# Sequence variants of a nanobody against an anti-sigma factor antagonist

The target is an anti-sigma factor antagonist from Eubacteriales.

Target sequence: MENNTTISIAKDFTVDEVAVFRLEINKLIEKGQRNFTFDFSKCDFIDSTGLGALVAIYKKCVEKSGTIKLKALKPEVEKLFKLTRLDKVFEINP

Starting nanobody, numbered sequentially rather than by an antibody scheme: EVQLVESGGGLVQPGGSLRLSCAASGFTSSSDYDGWFRQAPGQEREFVAAIDYSGDYADYSDSAEGRFTISRDNAKNTVYLQMNSLKPEDTGVYFCARLQSEGGGSYKAVWGQGTQVTVSS

Structure prediction before any mutation:
């Protein structure tokens, strides 16, 4: 059965939050989890470190035939995804 | 309250090695993470490595992967960063951090004072 793990993204998704996030997602992948939803409802700010981490995790998930979905991006964050064309890479839902 | 003290920095030639130590005082929770970060002049602080409480799971930045190893000794409440094959680009102030959960996927770092690493011929 497909399991989906929902992870809430921090208010500021920058270097120290990203460090824990990367490690936690890697642990879940090693334990067999393949399908993730990242909830951005609390996220006010993401920088290049955060975007890079999402891309790296996306590649790892796809490599193992998993999925990543993003949801509830605030307008300012969604604008950044569009400017970087990451809205074409990630499935983004309300 | 947790306090962190880094040591082991110094001047080293390219290709050399250094081992950084981060001695923590205060209470350690099994839900905490520890990490190493670095900052070069005029740059933002960047992630180098992180390790979970058990020491079984670690993650590295692309620049550190294959050259640096993070480890911990819970009996000594100490976290280490073994840095091999050092390059001038590794120069900077290295900070250890205790990453404490605030719930909801949020973490707050308790930072050490930093230790200088200089890689120069």
């Amino acid at each position: 059965m497909e399991n989906n793990t929902t992870i809430s993204i921090a208010k500021d998704f920058t270097v120290d939050e990203v460090a824990v996030f990367r490690l936690e997602i890697n642990k879940l992948i090693e334990k067999g989890q393949r399908n993730f939803t990242f909830d951005f409802s609390k996220c006010d700010f993401i920088d290049s470190t955060g975007l890079g981490a999402l891309v790296a995790i996306y590649k790892k998930c796809v490599e193992k035939s998993g999925t990543i979905k993003l949801k509830a991006l605030k307008p300012e964050v969604e604008k950044l995804f569009k400017l970087t064309r990451l809205d074409k890479v990630f499935e983004i839902n309300p | 309250e947790v306090q962190l003290v880094e040591s082991g920095g110094g001047l080293v030639q390219p290709g050399g090695s250094l081992r950084l130590s981060c001695a923590a005082s205060g209470f350690t929770s099994s839900s905490d993470y520890d990490g190493w970060f670095r900052q070069a002049p005029g740059q933002e602080r960047e992630f180098v490595a992180a390790i979970d409480y058990s020491g079984d799971y670690a993650d590295y930045s692309d620049s550190a992967e294959g050259r640096f190893t993070i480890s911990r000794d819970n009996a000594k409440n100490t976290v280490y960063l073994q840095m091999n094959s050092l390059k001038p680009e590794d120069t900077g102030v290295y900070f250890c951090a205790r990453l404490q959960s605030e719930g909801g996927g949020s973490y707050k770092a308790v930072w050490g004072q930093g230790t200088q690493v200089t890689v120069s011929s």

All structures and binding effects described here are computed, not measured.

1. Following the CDR3 mutations G104S and A109H, the nanobody is predicted to bind more weakly than the starting design, which remains the baseline. Position 104 makes no stable contact as glycine or serine. A109 only grazes target D16, whereas H109 rests against that loop residue and hydrogen-bonds to its backbone. These added contacts do not explain the decline.

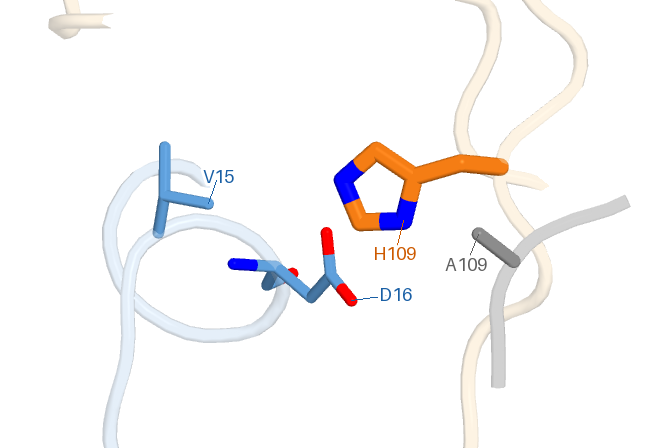
A109H beside target V15 and D16, with the old side chain in gray, the new one in orange and target residues in blue. Throughout, dashed lines are the polar contacts of just the one model drawn; the text counts only contacts that most of the models share.

2. The design with I51F in CDR2 and Y107M in CDR3 is a weaker predicted binder than the baseline. Beforehand, I51 brushes target L23 and Y107 lies against target V20; afterwards, the nanobody cannot be placed reliably. Either extra bulk at 51 or the loss of a ring over the valine could be responsible, and neither mutation is kept.

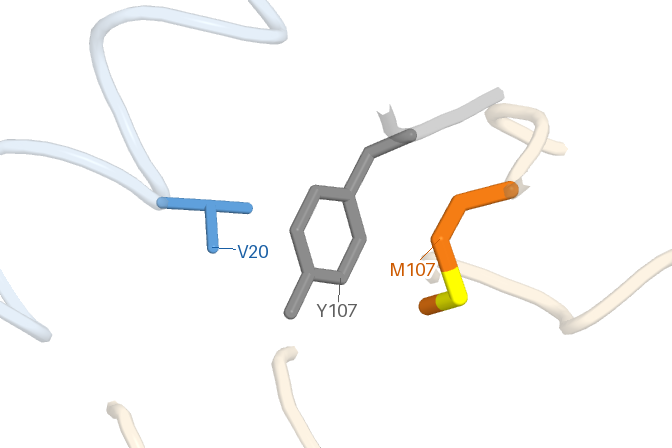
Y107M near target V20, with the variant superimposed on the earlier pose.

3. If D52T and G105N are introduced, predicted binding improves, and this design becomes the baseline. In CDR2, the salt bridge from D52 to target K27 gives way to packing of T52 on target L23, a contact suited to threonine's methyl group. The binder's Y57 also gains contact with target L23 and N26. In CDR3, G105 scarcely reaches target A10, while the N105 amide offers polar groups, and the residue hydrogen-bonds to the backbone of target S8. Either mutation, or both, may supply the gain.

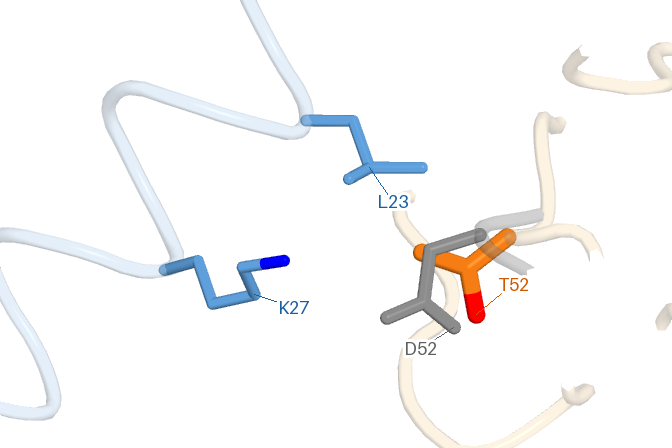
D52T with target L23 and K27.

4. Taken alone, D59W is expected to bind far less tightly than the baseline and is discarded. D59, in CDR2, packs against target R22 and L23, forms a salt bridge with that arginine and hydrogen-bonds to target N26. With tryptophan, no dependable binding geometry emerges. A large, neutral ring cannot replace the carboxylate's charge pairing and probably crowds this part of the target helix.

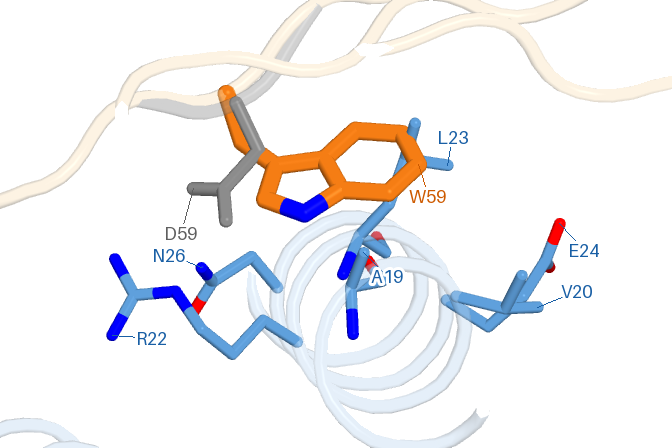
D59W overlaid on the earlier pose, near target R22, L23 and N26.

5. Following Y107H and K108P in CDR3, modelled binding is much weaker, so the baseline stands. Y107 packs against target D16 and V20 and makes a backbone hydrogen bond to target E17, while K108 lightly touches D16. Neither replacement holds a steady contact. Although binder A109 and W111 settle against target D16, the hydrogen bonds from Y33 to target E24 and from N105 to target S8 disappear. The smaller ring, proline's backbone constraint or both may unsettle the loop.

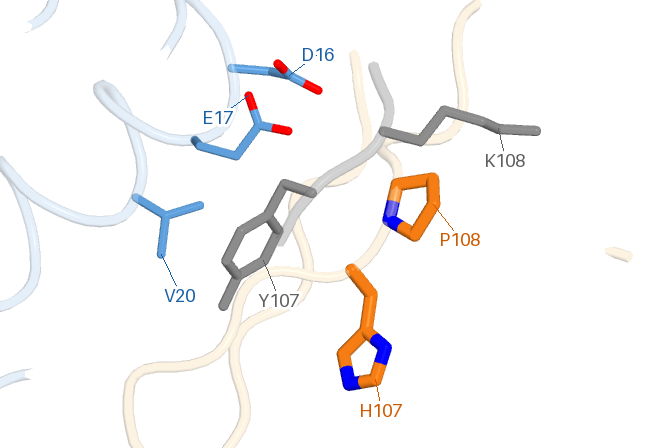
Y107H and K108P with target D16, E17 and V20.

6. The design carrying S106K and A109I is a far weaker predicted binder and is set aside. In the baseline CDR3, S106 skims target A10, K11 and E17, and A109 makes a backbone hydrogen bond to target D16. The variant's placement is uncertain. Lysine might be repelled by target K11, or branched isoleucine might obstruct the close approach to D16.

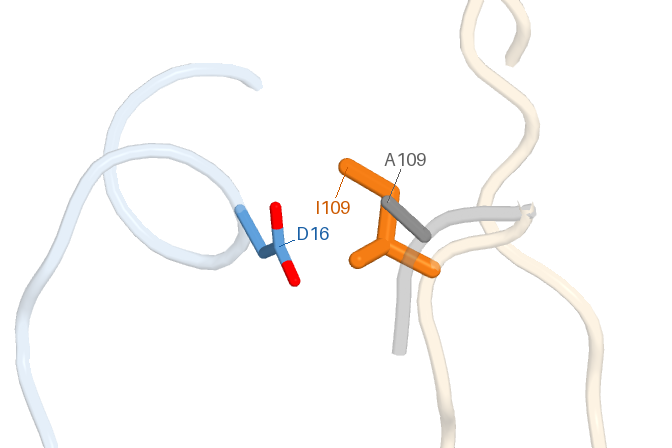
A109I beside target D16, with the variant laid over the earlier pose.

7. If N105G and S106R are introduced, the prediction is impaired binding, and neither is retained. Glycine gives up the hydrogen bond to the backbone of target S8, and both new residues merely brush target A10 and E17. Binder Y107 and A109 also lose their interactions with target D16. This suggests a looser CDR3, although the two mutations' effects cannot be separated.

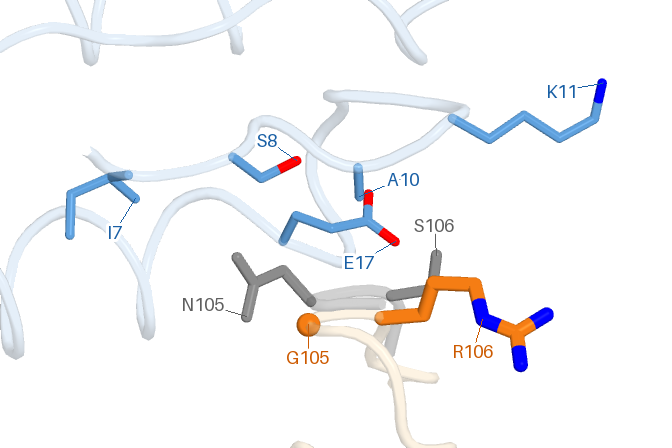
N105G and S106R with target S8, A10, K11 and E17.

8. Taken together, Y57N and D59E are expected to leave binding far weaker than in the baseline, which is unchanged. Y57 spans target L23, N26, K27 and E30, next to the salt bridge between D59 and target R22. The doubly mutated CDR2 yields no convincing pose. Asparagine probably covers too little of the helix, while glutamate keeps the charge but may carry it too far out.

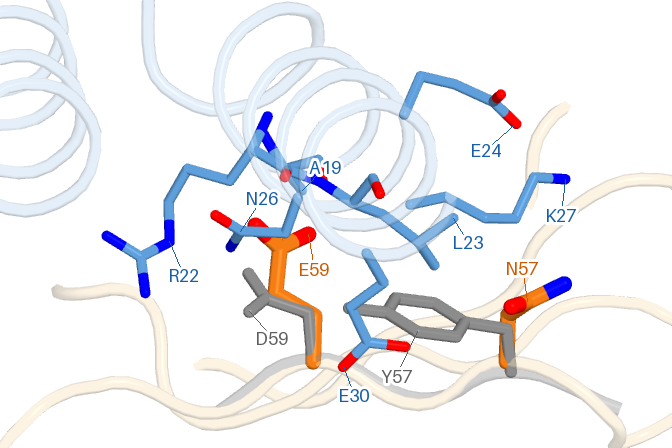
Y57N and D59E superimposed on the earlier pose, near target R22, L23, N26, K27 and E30.

9. Following Y57F, the nanobody is predicted to bind about as strongly as before, and the baseline keeps its tyrosine. Phenylalanine lies against the same target residues, L23, N26, K27 and E30. The aromatic ring therefore appears to provide the packing, with the hydroxyl adding little in this background.

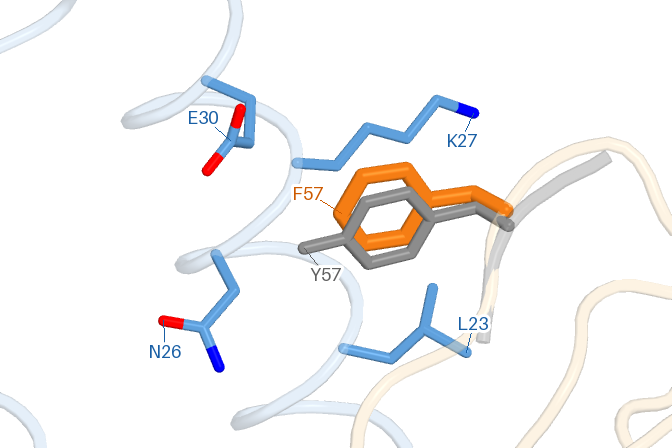
Y57F against target L23, N26, K27 and E30.

10. The design with K108R is comparable to the baseline in predicted binding and is not adopted. Both residues make only glancing contact with target D16. The positive charge is conserved at this CDR3 position, and arginine's broader head group forms no salt bridge with the aspartate.

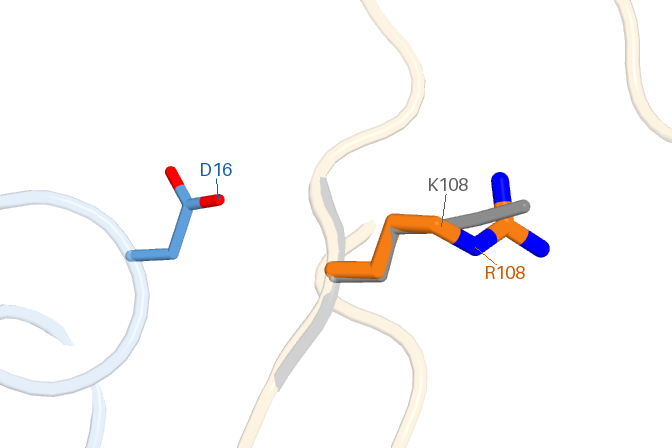
K108R beside target D16.

11. If T52N is introduced, computed binding worsens, so threonine stays. Whereas T52 packs against target L23, N52 contacts and hydrogen-bonds to target E30, and the nanobody shifts. Binder D32 gains a salt bridge with target K27, but Y33 leaves target V20, L23 and E24 for N26 and K27. The new polar interactions apparently fail to repay the loss of the original packing and the hydrogen bond to E24.

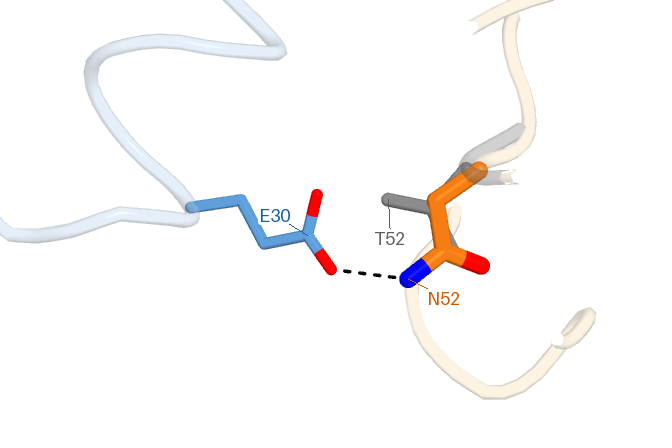
T52N and target E30, with the old binder superimposed on the new pose.

12. Taken together, Y57F and S101P are expected to tighten binding, and both enter the baseline. F57 preserves the tyrosine's contacts with target L23, N26, K27 and E30, and CDR3 position 101 has no stable contact before or after. Framework W111 gains packing against target V15, while Y107 and A109 lose their interactions with target D16. Because Y57F alone is neutral in design 9, the gain probably depends on S101P, perhaps because proline restricts the loop to a favorable shape.

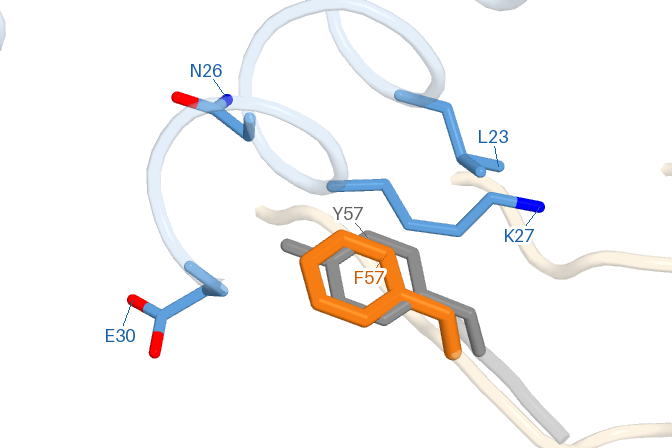
Y57F alongside target L23, N26, K27 and E30.

13. Following A50E in CDR2 and L99F in CDR3, predicted binding is far weaker, and both are dropped. A50 sits at the edge of contact with target A19 and L23, and L99 rests on target V20. The variant has no well-defined pose. Glutamate may bury a charge against this nonpolar surface, and phenylalanine may overfill the space that leucine occupies.

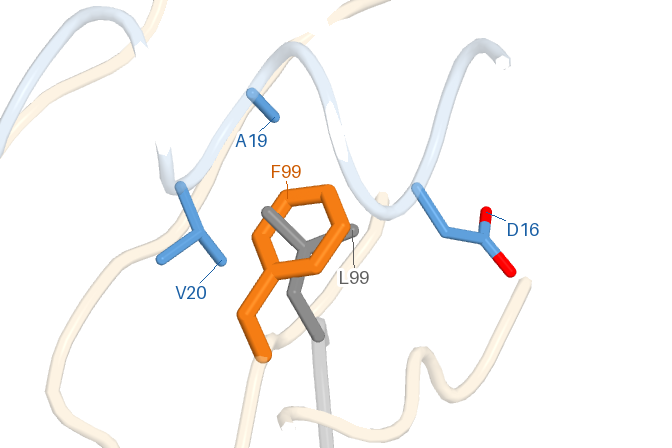
L99F with target D16, A19 and V20.

14. The design with F57Y and S106R is a much weaker predicted binder than the baseline and does not replace it. Where F57 covers target L23, N26, K27 and E30, the restored tyrosine retains only K27. R106, like serine, just grazes target A10, K11 and E17. Reduced packing may contribute, but tyrosine and phenylalanine are interchangeable in design 9, so the arginine or the changed background may matter too.

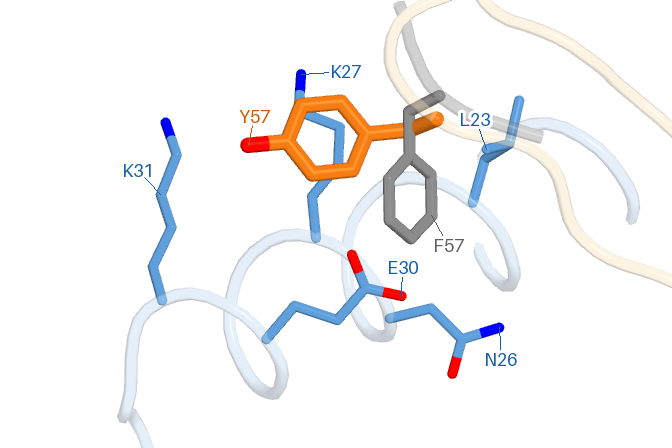
F57Y near target L23, N26, K27, E30 and K31.

15. If E102R is introduced, the prediction is improved binding, and the mutation joins the baseline. Neither residue at this CDR3 position touches the target consistently, so direct contacts do not explain the gain. One possibility is longer-range electrostatics, since the charge reversal could suit a loop that binds near the acidic target residues D16 and E17.

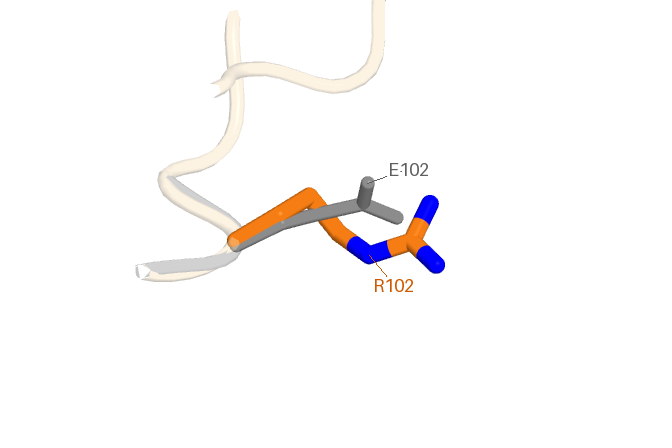
E102R, with no target residue near enough to be drawn.

16. Taken together, I51N and F57R are expected to weaken binding greatly, leaving the baseline in place. I51 has only marginal contact with target L23, whereas F57 lies along the helix from that leucine to E30. The mutated nanobody cannot be positioned with confidence. Arginine removes the ring and brings a positive charge near target K27, while a polar asparagine at 51 might disturb the fold beneath CDR2.

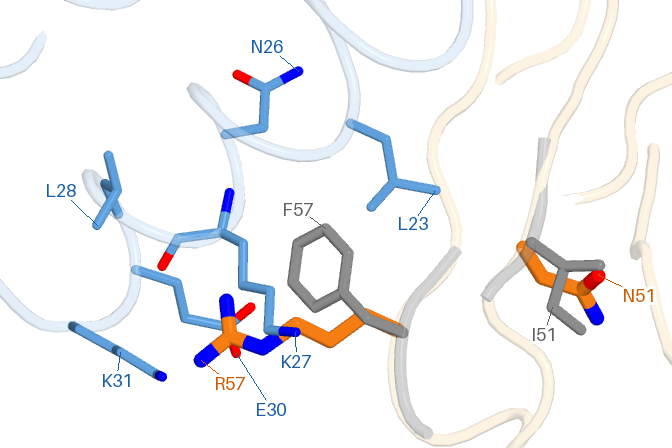
I51N and F57R overlaid on the earlier pose, near target L23, N26, K27 and E30.

17. Following Y33G in CDR1, the nanobody is predicted to bind far more weakly, so tyrosine is retained. Y33 packs against target V20, L23 and E24 and hydrogen-bonds to the glutamate; glycine maintains none of this. The losses spread to D59's packing on target L23 and the hydrogen bonds from N105 and Y107 to target S8 and E17. New packing by binder A50, L99 and K108 does not compensate, which suggests that Y33 helps seat the whole interface.

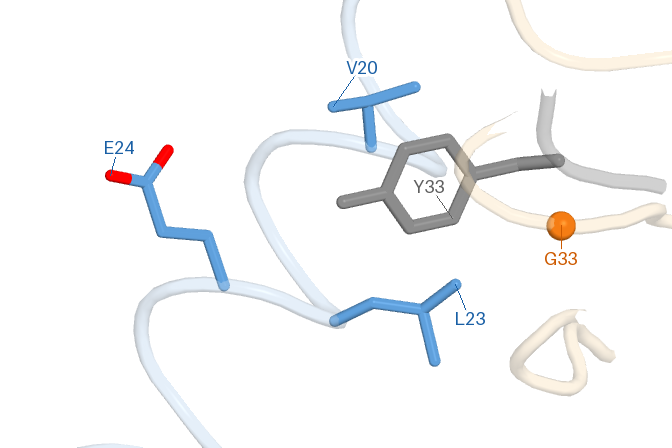
Y33G with target V20, L23 and E24.

18. The design with L99N and S106R in CDR3 is a far weaker predicted binder and is not carried forward. N99 keeps leucine's contact with target V20 and adds a hydrogen bond to the backbone of target D16, while binder A50 gains packing on target L23. Of serine's faint contacts, R106 keeps only target K11. These changes hardly explain so large a decline. Burying a polar amide may be costly, as may placing arginine near a lysine.

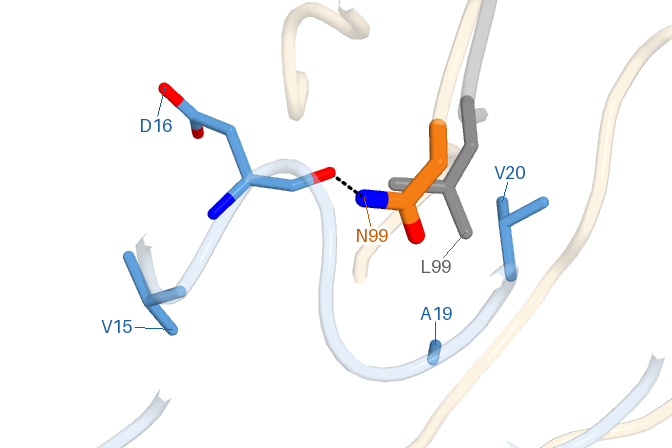
L99N with target V15, D16, A19 and V20.

19. If I51T is introduced, predicted binding is essentially unchanged, and the baseline keeps isoleucine. Both residues barely reach target L23. This CDR2 position seems to contribute little directly, and threonine's similar branching may be enough to preserve the local structure.

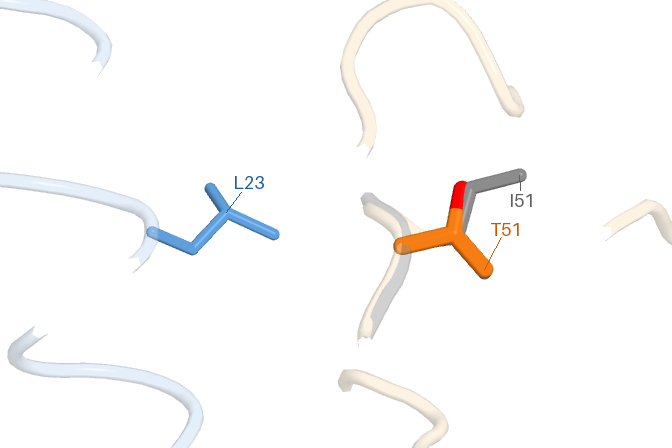
I51T beside target L23.

The best design overall is design 15, which carries D52T, Y57F, S101P, E102R and G105N. It is predicted to bind far better than the starting nanobody, and its interface is modelled with confidence.

Final sequence: EVQLVESGGGLVQPGGSLRLSCAASGFTSSSDYDGWFRQAPGQEREFVAAITYSGDFADYSDSAEGRFTISRDNAKNTVYLQMNSLKPEDTGVYFCARLQPRGGNSYKAVWGQGTQVTVSS

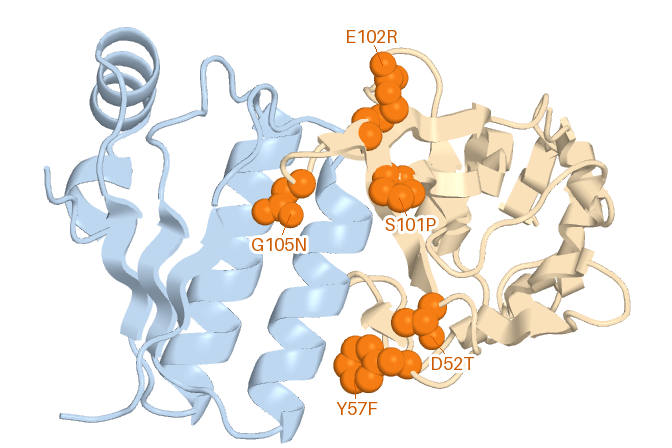
The final complex, with the target in pale blue, the binder in pale orange and side chains that differ from the start as orange spheres.

The predictions favor a binder that covers the nonpolar helical face formed by target A19, V20 and L23 and pairs with the polar residues around it. Single mutations give the clearest support for three binder positions: tyrosine at 33, packing on this face and hydrogen-bonding to target E24; aspartate at 59, engaging target R22 and N26; and threonine at 52, against target L23. Paired mutations suggest, less directly, an aromatic ring at 57, a small residue at 50, and leucine at 99 and tyrosine at 107 over target V20. Framework F37, F47 and W111 extend the packing across target V15, A19 and R22, while binder E44, Y60 and D62 make polar contacts with target S48, R22 and K59, respectively, although none of these positions is varied.

In CDR3, the predictions favor arginine at 102 and probably proline at 101, despite their lack of steady contacts, and possibly asparagine at 105 for its bond to the backbone of target S8. Conservative mutations at 51 and 108 are tolerated. The predictions disfavor removing the side chain at 33, tryptophan at 59 and asparagine at 52. Long basic residues at 106 and larger residues at 109 appear only in poorer designs, though never alone. An added hydrogen bond is not enough to improve predicted binding, and is best avoided where it draws the binder off the nonpolar face of the helix.